# Shaping a minibinder for Mini-ribonuclease 3

The starting design is a 71-residue minibinder that rests its first and third helices against a mostly helical face of Mini-ribonuclease 3 from *Bacillus cereus*.

Target sequence: MIDAKQLNSLALAYMGDAVYEQYIRYHLLQKGKVRPNQLHRLGTSFVSAKAQAKVVYHLLETAFLTEEEEAVLRRGRNANSGTVPKNTDVQTYRHSTAFEALIGYHHLLNNRERLDEIVYKAIAVLEEQEGGTSS

Starting binder sequence: QPLDDTDLADLYFDAKDQLKEAARNGDLDGVRRIVRSARRRGMSFEAFYAIAADFSPRDAARLTSVVKELQ

In silico complex, binder last:
């Protein structure tokens, strides 16, 4: 049994990366997106570090998160892995880790309802910016 | 020049820390300077109300009174 409250933020983000990817892949297939090139392009628009950072700001400014969830984000933002990947913006890296740590936190605690709420909010935020008029 | 979304999340946490300190100390001129600076860099008025929600009632009142003044 894993105790998510004792895991460091990088470990939470490690799990959260996979969990969030799984949600996004399922979402795209559910929308009927099956062509490999289309799946790659659309998937990147949801899972990229820039997309995740945008979601974090929206969740913060709308008071969507509890104090506990904000603490998880802040710890993930401040996590020290010893190295930021070369060619990666430090602020973008911090916020992608933060969002993934939040996802991993709820996943490992089996908070399925809250995890769904956060992920589907993220999807809604990103789809509004992708433009609703595209066919 | 307003910041993009990646910088706005970082600005949010930095502003929250600075506002918490200024409001706790009763430094309303400091609160005004921080709010104006964050606004110039693109932080929304909604973000300050979200920040205030985590403050004590006294410190939240100090922040929200300044935000209303500047809206």
């Amino acid at each position: 049994m894993i105790d998510a409250k004792q895991l460091n933020s990088l470990a939470l983000a490690y799990m959260g990366d996979a969990v969030y990817e799984q949600y996004i892949r399922y979402h795209l297939l559910q929308k009927g997106k099956v062509r490999p090139n289309q799946l790659h392009r659309l998937g990147t628009s949801f899972v990229s570090a820039k997309a995740q950072a945008k979601v974090v700001y929206h969740l913060l400014e709308t008071a969507f998160l509890t104090e506990e969830e904000e603490a998880v984000l802040r710890r993930g933002r401040n996590a020290n892995s010893g190295t930021v990947p070369k060619n990666t913006d430090v602020q973008t890296y911090r916020h992608s880790t933060a969002f993934e740590a939040l996802i991993g936190y709820h996943h490992l605690l089996n908070n399925r309802e809250r995890l769904d709420e956060i992920v589907y909010k993220a999807i809604a935020v990103l789809e509004e910016q992708e433009g609703g008029t595209s066919s | 020049q307003p910041l993009d979304d990646t910088d706005l999340a970082d600005l949010y946490f930095d502003a929250k820390d600075q506002l918490k300190e200024a409001a706790r100390n009763g430094d309303l001129d400091g609160v005004r300077r921080i709010v104006r600076s964050a606004r110039r860099r693109g932080m929304s008025f909604e973000a300050f109300y979200a920040i205030a929600a985590d403050f004590s009632p006294r410190d939240a009142a100090r922040l929200t009174s300044v935000v209303k003044e500047l809206q």

Binder helix 1 runs past the target's Y57, L60 and H95 and forms salt bridges with its E70, R74 and R77. Helix 3 lies against the target's E61, A63 and E67. All structures and binding changes here are computed, not measured. Each variant is built on and compared with the best design so far, called the baseline.

## 1. D10T

In helix 1, the binder's D10 forms a salt bridge with target R77 and touches Q91 and H95. What happens when D10T removes its charge?

Predicted binding is about the same, and the baseline stays. T10 hydrogen-bonds to target Q91 and H95, which may offset the lost bridge.

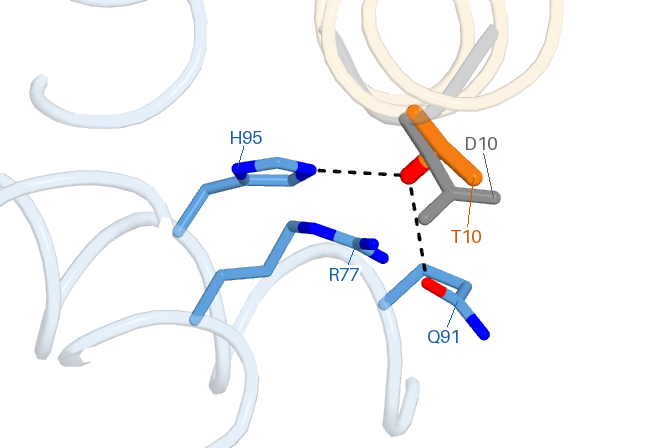
D10T beside target R77, Q91 and H95, with the old side chain gray, the new one orange and target residues blue. These views use one predicted model apiece and draw its polar contacts as dashes; the text follows the consensus of the predictions, so the two can differ.

## 2. Y12M

The binder's Y12, also in helix 1, lies against target Y57 and L60. How does Y12M, a flexible chain in place of a ring, fare?

It brings a large predicted loss and is dropped. No reliable pose emerges, though the result suggests that this patch needs the shape of tyrosine as well as a hydrophobic surface.

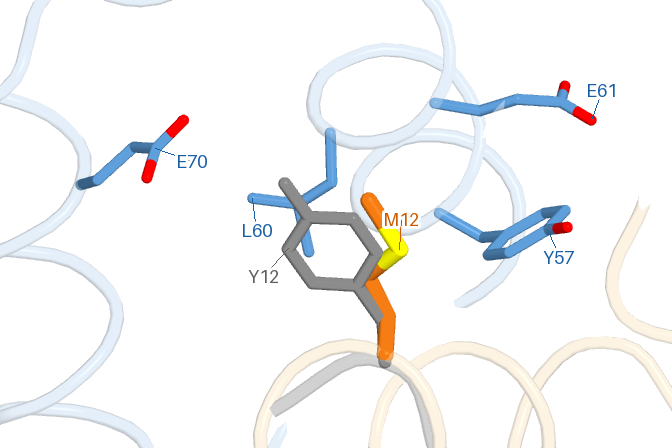
Y12M with target Y57, L60, E61 and E70.

## 3. A47Y

In helix 3, the binder's small A47 touches target E61. What does the much larger side chain of A47Y do?

Predicted binding is far weaker, so alanine stays. The binder cannot be placed with confidence, perhaps because tyrosine needs more room than this close approach allows.

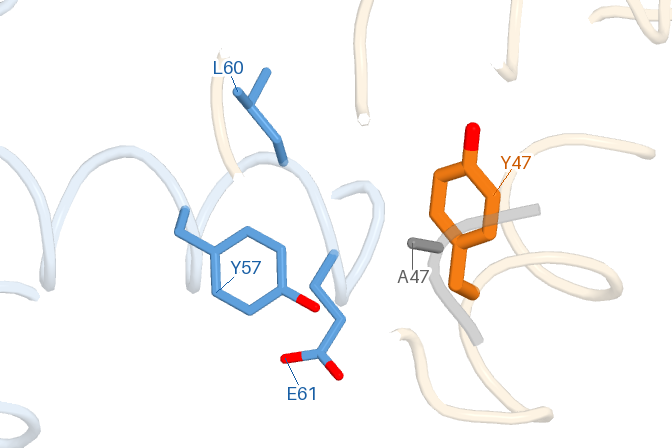
A47Y with target Y57, L60 and E61.

## 4. D17I

The binder's D17, in helix 1, forms a salt bridge with target R74. What follows from the hydrophobic replacement D17I?

The result is a predicted loss, and D17 is retained. I17 finds no stable partner. Binder D10 now nestles against target R77, but that apparently cannot make up for the missing charge pair.

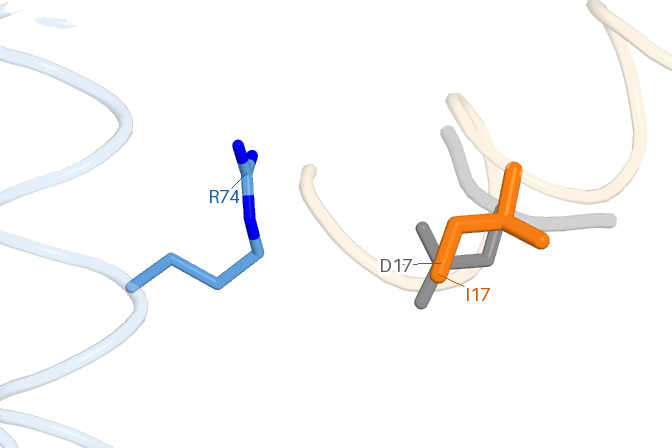
D17I with target R74.

## 5. D10E

D10E keeps the charge that pairs binder D10 with target R77, but lengthens the side chain beside Q91 and H95. Does reach matter?

Predicted binding is essentially unchanged, so D10 remains. E10 bridges to target R77 and R94 while giving up Q91 and H95, which binder T6 takes over. Binder D4 also pairs with target K50. These rearrangements seem to balance out.

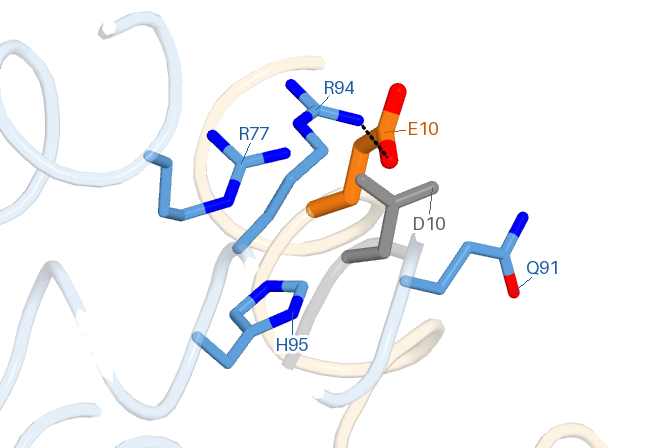
D10E with target R77, Q91, R94 and H95.

## 6. E46G/D54H

In helix 3, the binder's E46 only grazes target E61, while its D54 touches target E67 and sits near the like charges of E67 and E70. What comes of replacing both acids with E46G/D54H?

Predicted binding is far stronger, and this variant becomes the baseline. H54 rests against target T66, E67 and E70 and hydrogen-bonds to both glutamates, while G46 remains at the margin. Binder Y12 gains contact with target E70, and binder K16 bridges to target E67.

Trading repulsion for hydrogen bonds is a plausible cause, but the replacements arrive together, so neither can take the credit alone.

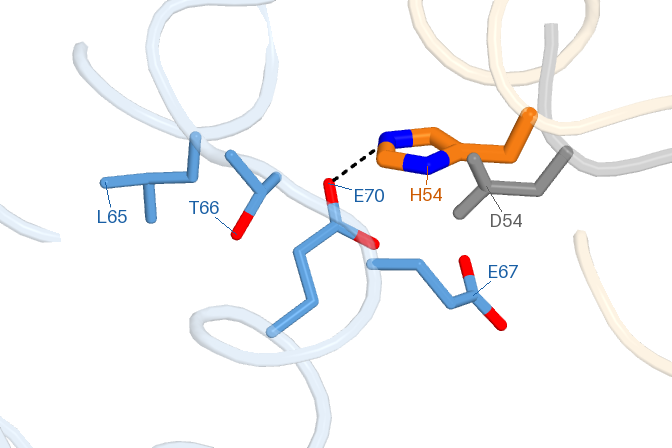
D54H with target L65, T66, E67 and E70.

## 7. Y12N

The binder's Y12 now touches target L60 and E70 and hydrogen-bonds to the latter. How does the smaller, polar Y12N compare?

The predicted loss is large, and tyrosine stays. N12 touches target Y57 and L60 but loses E70, and new contacts elsewhere do not compensate. Asparagine probably lacks the reach and broad face of the ring.

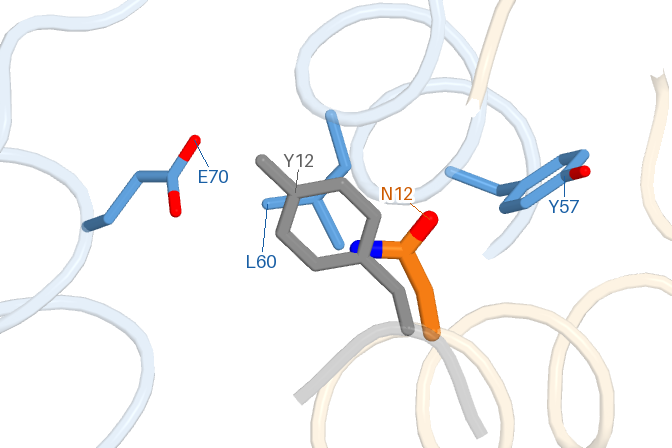
Y12N with target Y57, L60 and E70.

## 8. T6Q/Y12K

Early in helix 1, binder T6 leans on target H95, while binder Y12 meets target L60 and E70. What if T6Q/Y12K puts long, flexible chains at both positions?

Predicted binding is far weaker, with no dependable pose, and neither replacement is kept. Losing tyrosine could account for this, given the earlier variants, but the effect of T6Q cannot be separated.

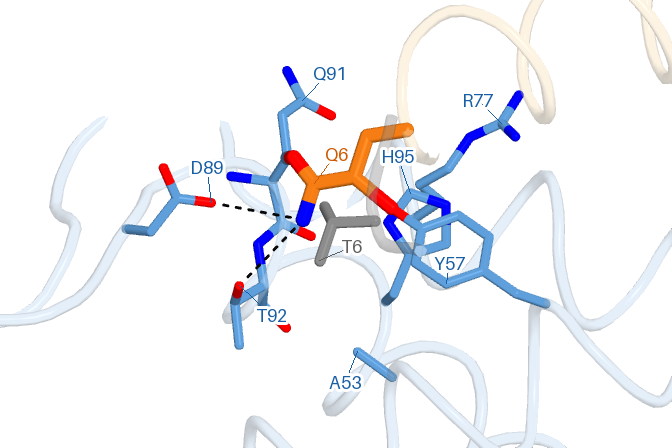
T6Q with nearby target residues, including A53, Q91, T92 and H95.

## 9. M43L

The binder's M43 sits in a loop against target Y57. Does the branched side chain of M43L make a difference?

Predicted binding holds about level, and the baseline stands. L43 still touches target Y57, suggesting that either hydrophobic chain serves. Binder F13 gains a backbone hydrogen bond with target R74, while binder S44 and A47 give up contacts with target Y57 and E61, respectively.

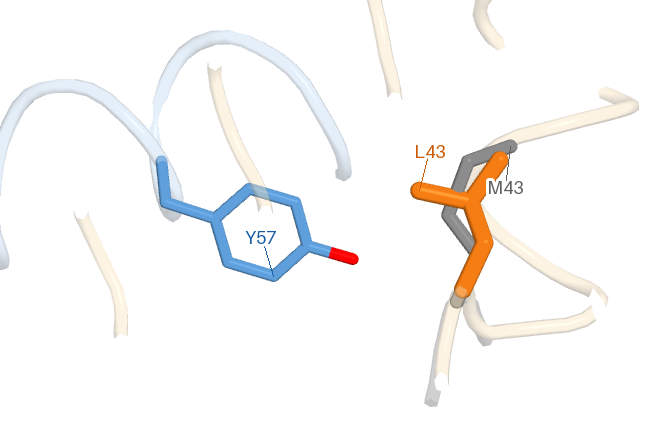
M43L with target Y57.

## 10. D17Q

D17Q puts a neutral amide where binder D17 pairs with target R74. How does polarity compare with charge?

Predicted binding is weaker, so aspartate stays. Q17 makes no lasting contact, binder K16 now lies near the like charge of target R74, and binder S44 loses its backbone hydrogen bond with target Y57. Together with D17I, this suggests that the negative charge matters.

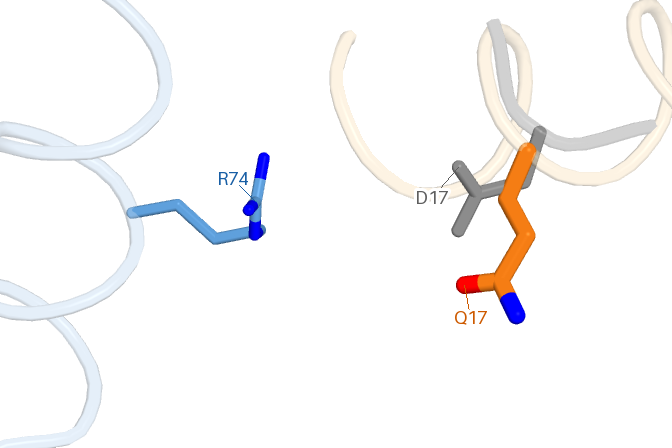
D17Q with target R74.

## 11. D5F/H54R

At the start of helix 1, binder D5 touches target K54, while binder H54 meets target T66 and hydrogen-bonds to E67 and E70. What does D5F/H54R achieve with an aromatic ring and a positive charge?

It gives a predicted loss and is set aside. The new contacts look reasonable: F5 touches target K54 and Y57, and R54 bridges to target E70 and hydrogen-bonds to the backbone of L65 and T66. However, binder K16 loses its bridge to target E67, and binder A50 leaves target E61. Arginine may compete with the lysine, though either replacement could be responsible.

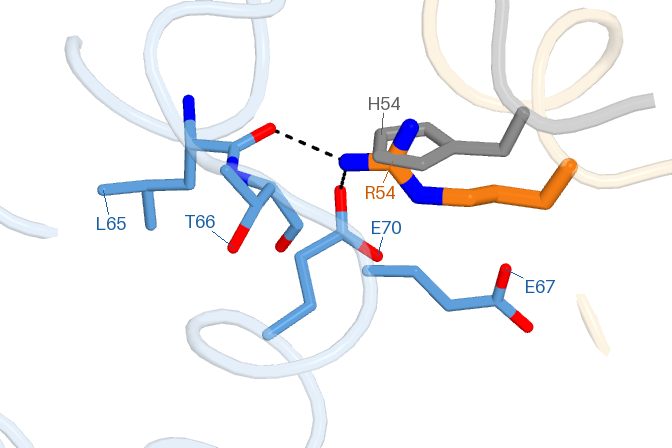
H54R with target L65, T66, E67 and E70.

## 12. G46Y/A50Y

Along helix 3, binder G46 hardly reaches target E61, and binder A50 sits against target E61 and A63. How does the interface respond to the added surface of G46Y/A50Y?

A large predicted loss follows, and the small residues stay. No trustworthy pose is available to inspect. As with A47Y, crowding is a reasonable guess, from either ring or both.

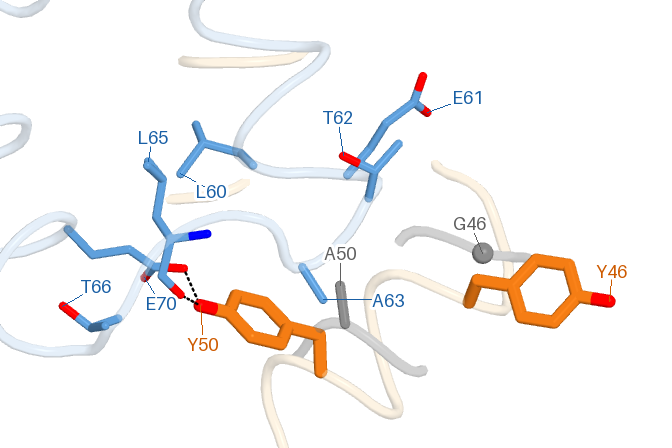
G46Y/A50Y with target residues including L60, E61, T62 and A63.

## 13. T6G

The binder's T6 rests on target H95. What happens when T6G removes the side chain altogether?

Predicted binding is stronger, and G6 joins the baseline. The contact with target H95 becomes a backbone hydrogen bond. Glycine usually costs a helix some stability, but near this end it may let the backbone approach more closely.

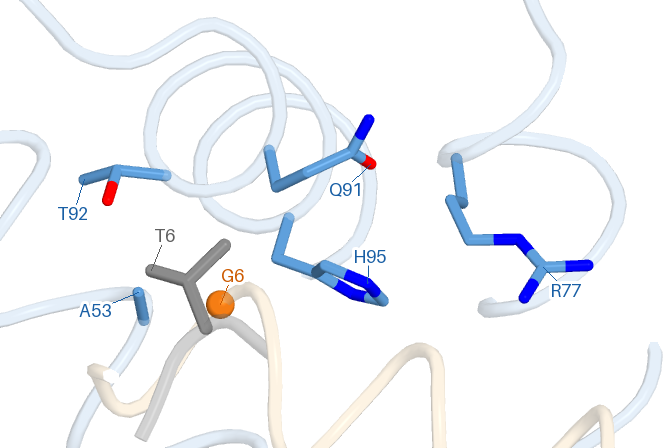
T6G with target A53, R77, Q91, T92 and H95.

## 14. D4S

In the loop before helix 1, binder D4 hydrogen-bonds to target T92 and lies near the target's acidic D89. Where does the small, neutral replacement D4S lead?

It yields a slight predicted gain and is carried forward. S4 hydrogen-bonds to target D89 in place of T92, and binder F13 adds contact with target E70. Relief of charge repulsion probably contributes.

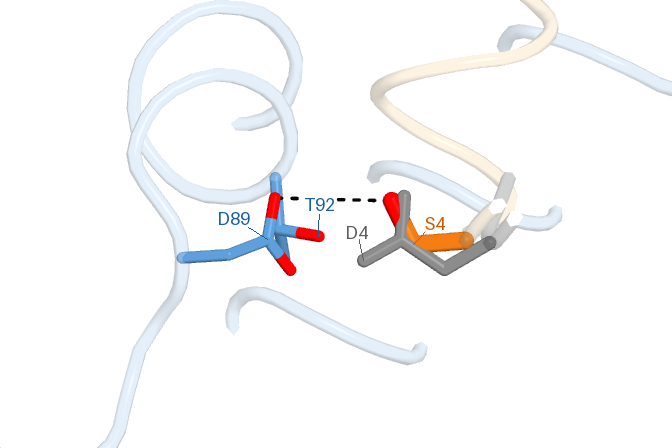
D4S with target D89 and T92.

## 15. D10H/F13Q

Binder D10 engages target R77, Q91 and H95, and one helical turn along, binder F13 lies among target L60, E70, R74 and H95. What is the effect of D10H/F13Q?

Predicted binding is far weaker, and the baseline stays. The pose is too uncertain to interpret. Since position 10 tolerates threonine and glutamate, loss of the phenyl ring is the likelier cause, but neither replacement is tested alone.

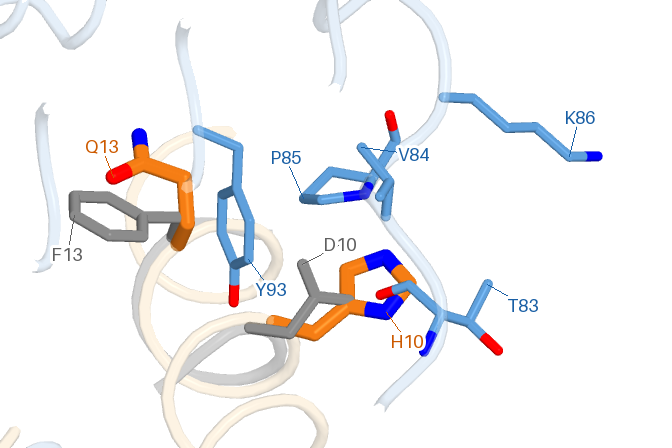
D10H/F13Q, with the old binder laid onto the new pose, beside target T83, V84, P85, K86 and Y93.

## The final design and what the target wants

The best design is variant 14, which carries D4S/T6G/E46G/D54H. Its interface is modelled with confidence, and its predicted binding is far stronger than that of the start.

Final binder sequence: QPLSDGDLADLYFDAKDQLKEAARNGDLDGVRRIVRSARRRGMSFGAFYAIAAHFSPRDAARLTSVVKELQ

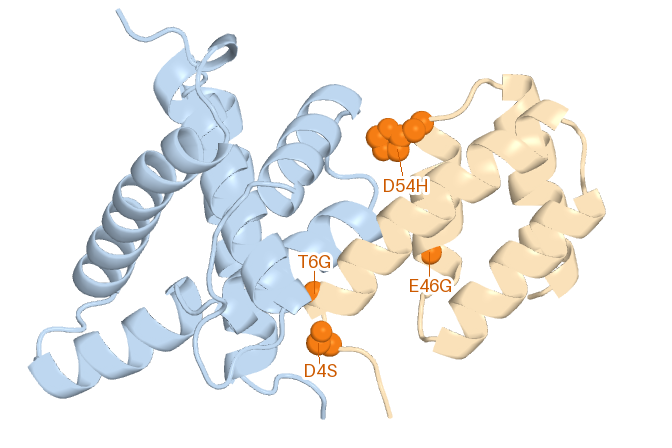
The final complex, with the target pale blue, the binder pale orange and side chains that differ from the start as orange spheres.

The predictions favor an aromatic center on binder helix 1. Y12 covers target L60 and hydrogen-bonds to E70, and every variant lacking it shows a large predicted loss. Binder F13 probably matters too, on less direct evidence.

Around that center, they favor matching the target's charges. Binder position 17 is best left acidic opposite target R74, while binder K16 pairs with target E67 and E70. Near the target's acids, hydrogen-bond donors appear preferable to more acid: serine at binder position 4, by a slight margin, and histidine at 54, introduced together with glycine at 46. Binder position 10 accepts aspartate, glutamate or threonine, and position 43 takes methionine or leucine.

Where the chains come close, the predictions favor small residues: glycine at binder position 6, and alanine at 47 and probably 50. They argue against bulky rings on that face of helix 3, against giving up the aromatic center, and against neutralizing the partner of target R74.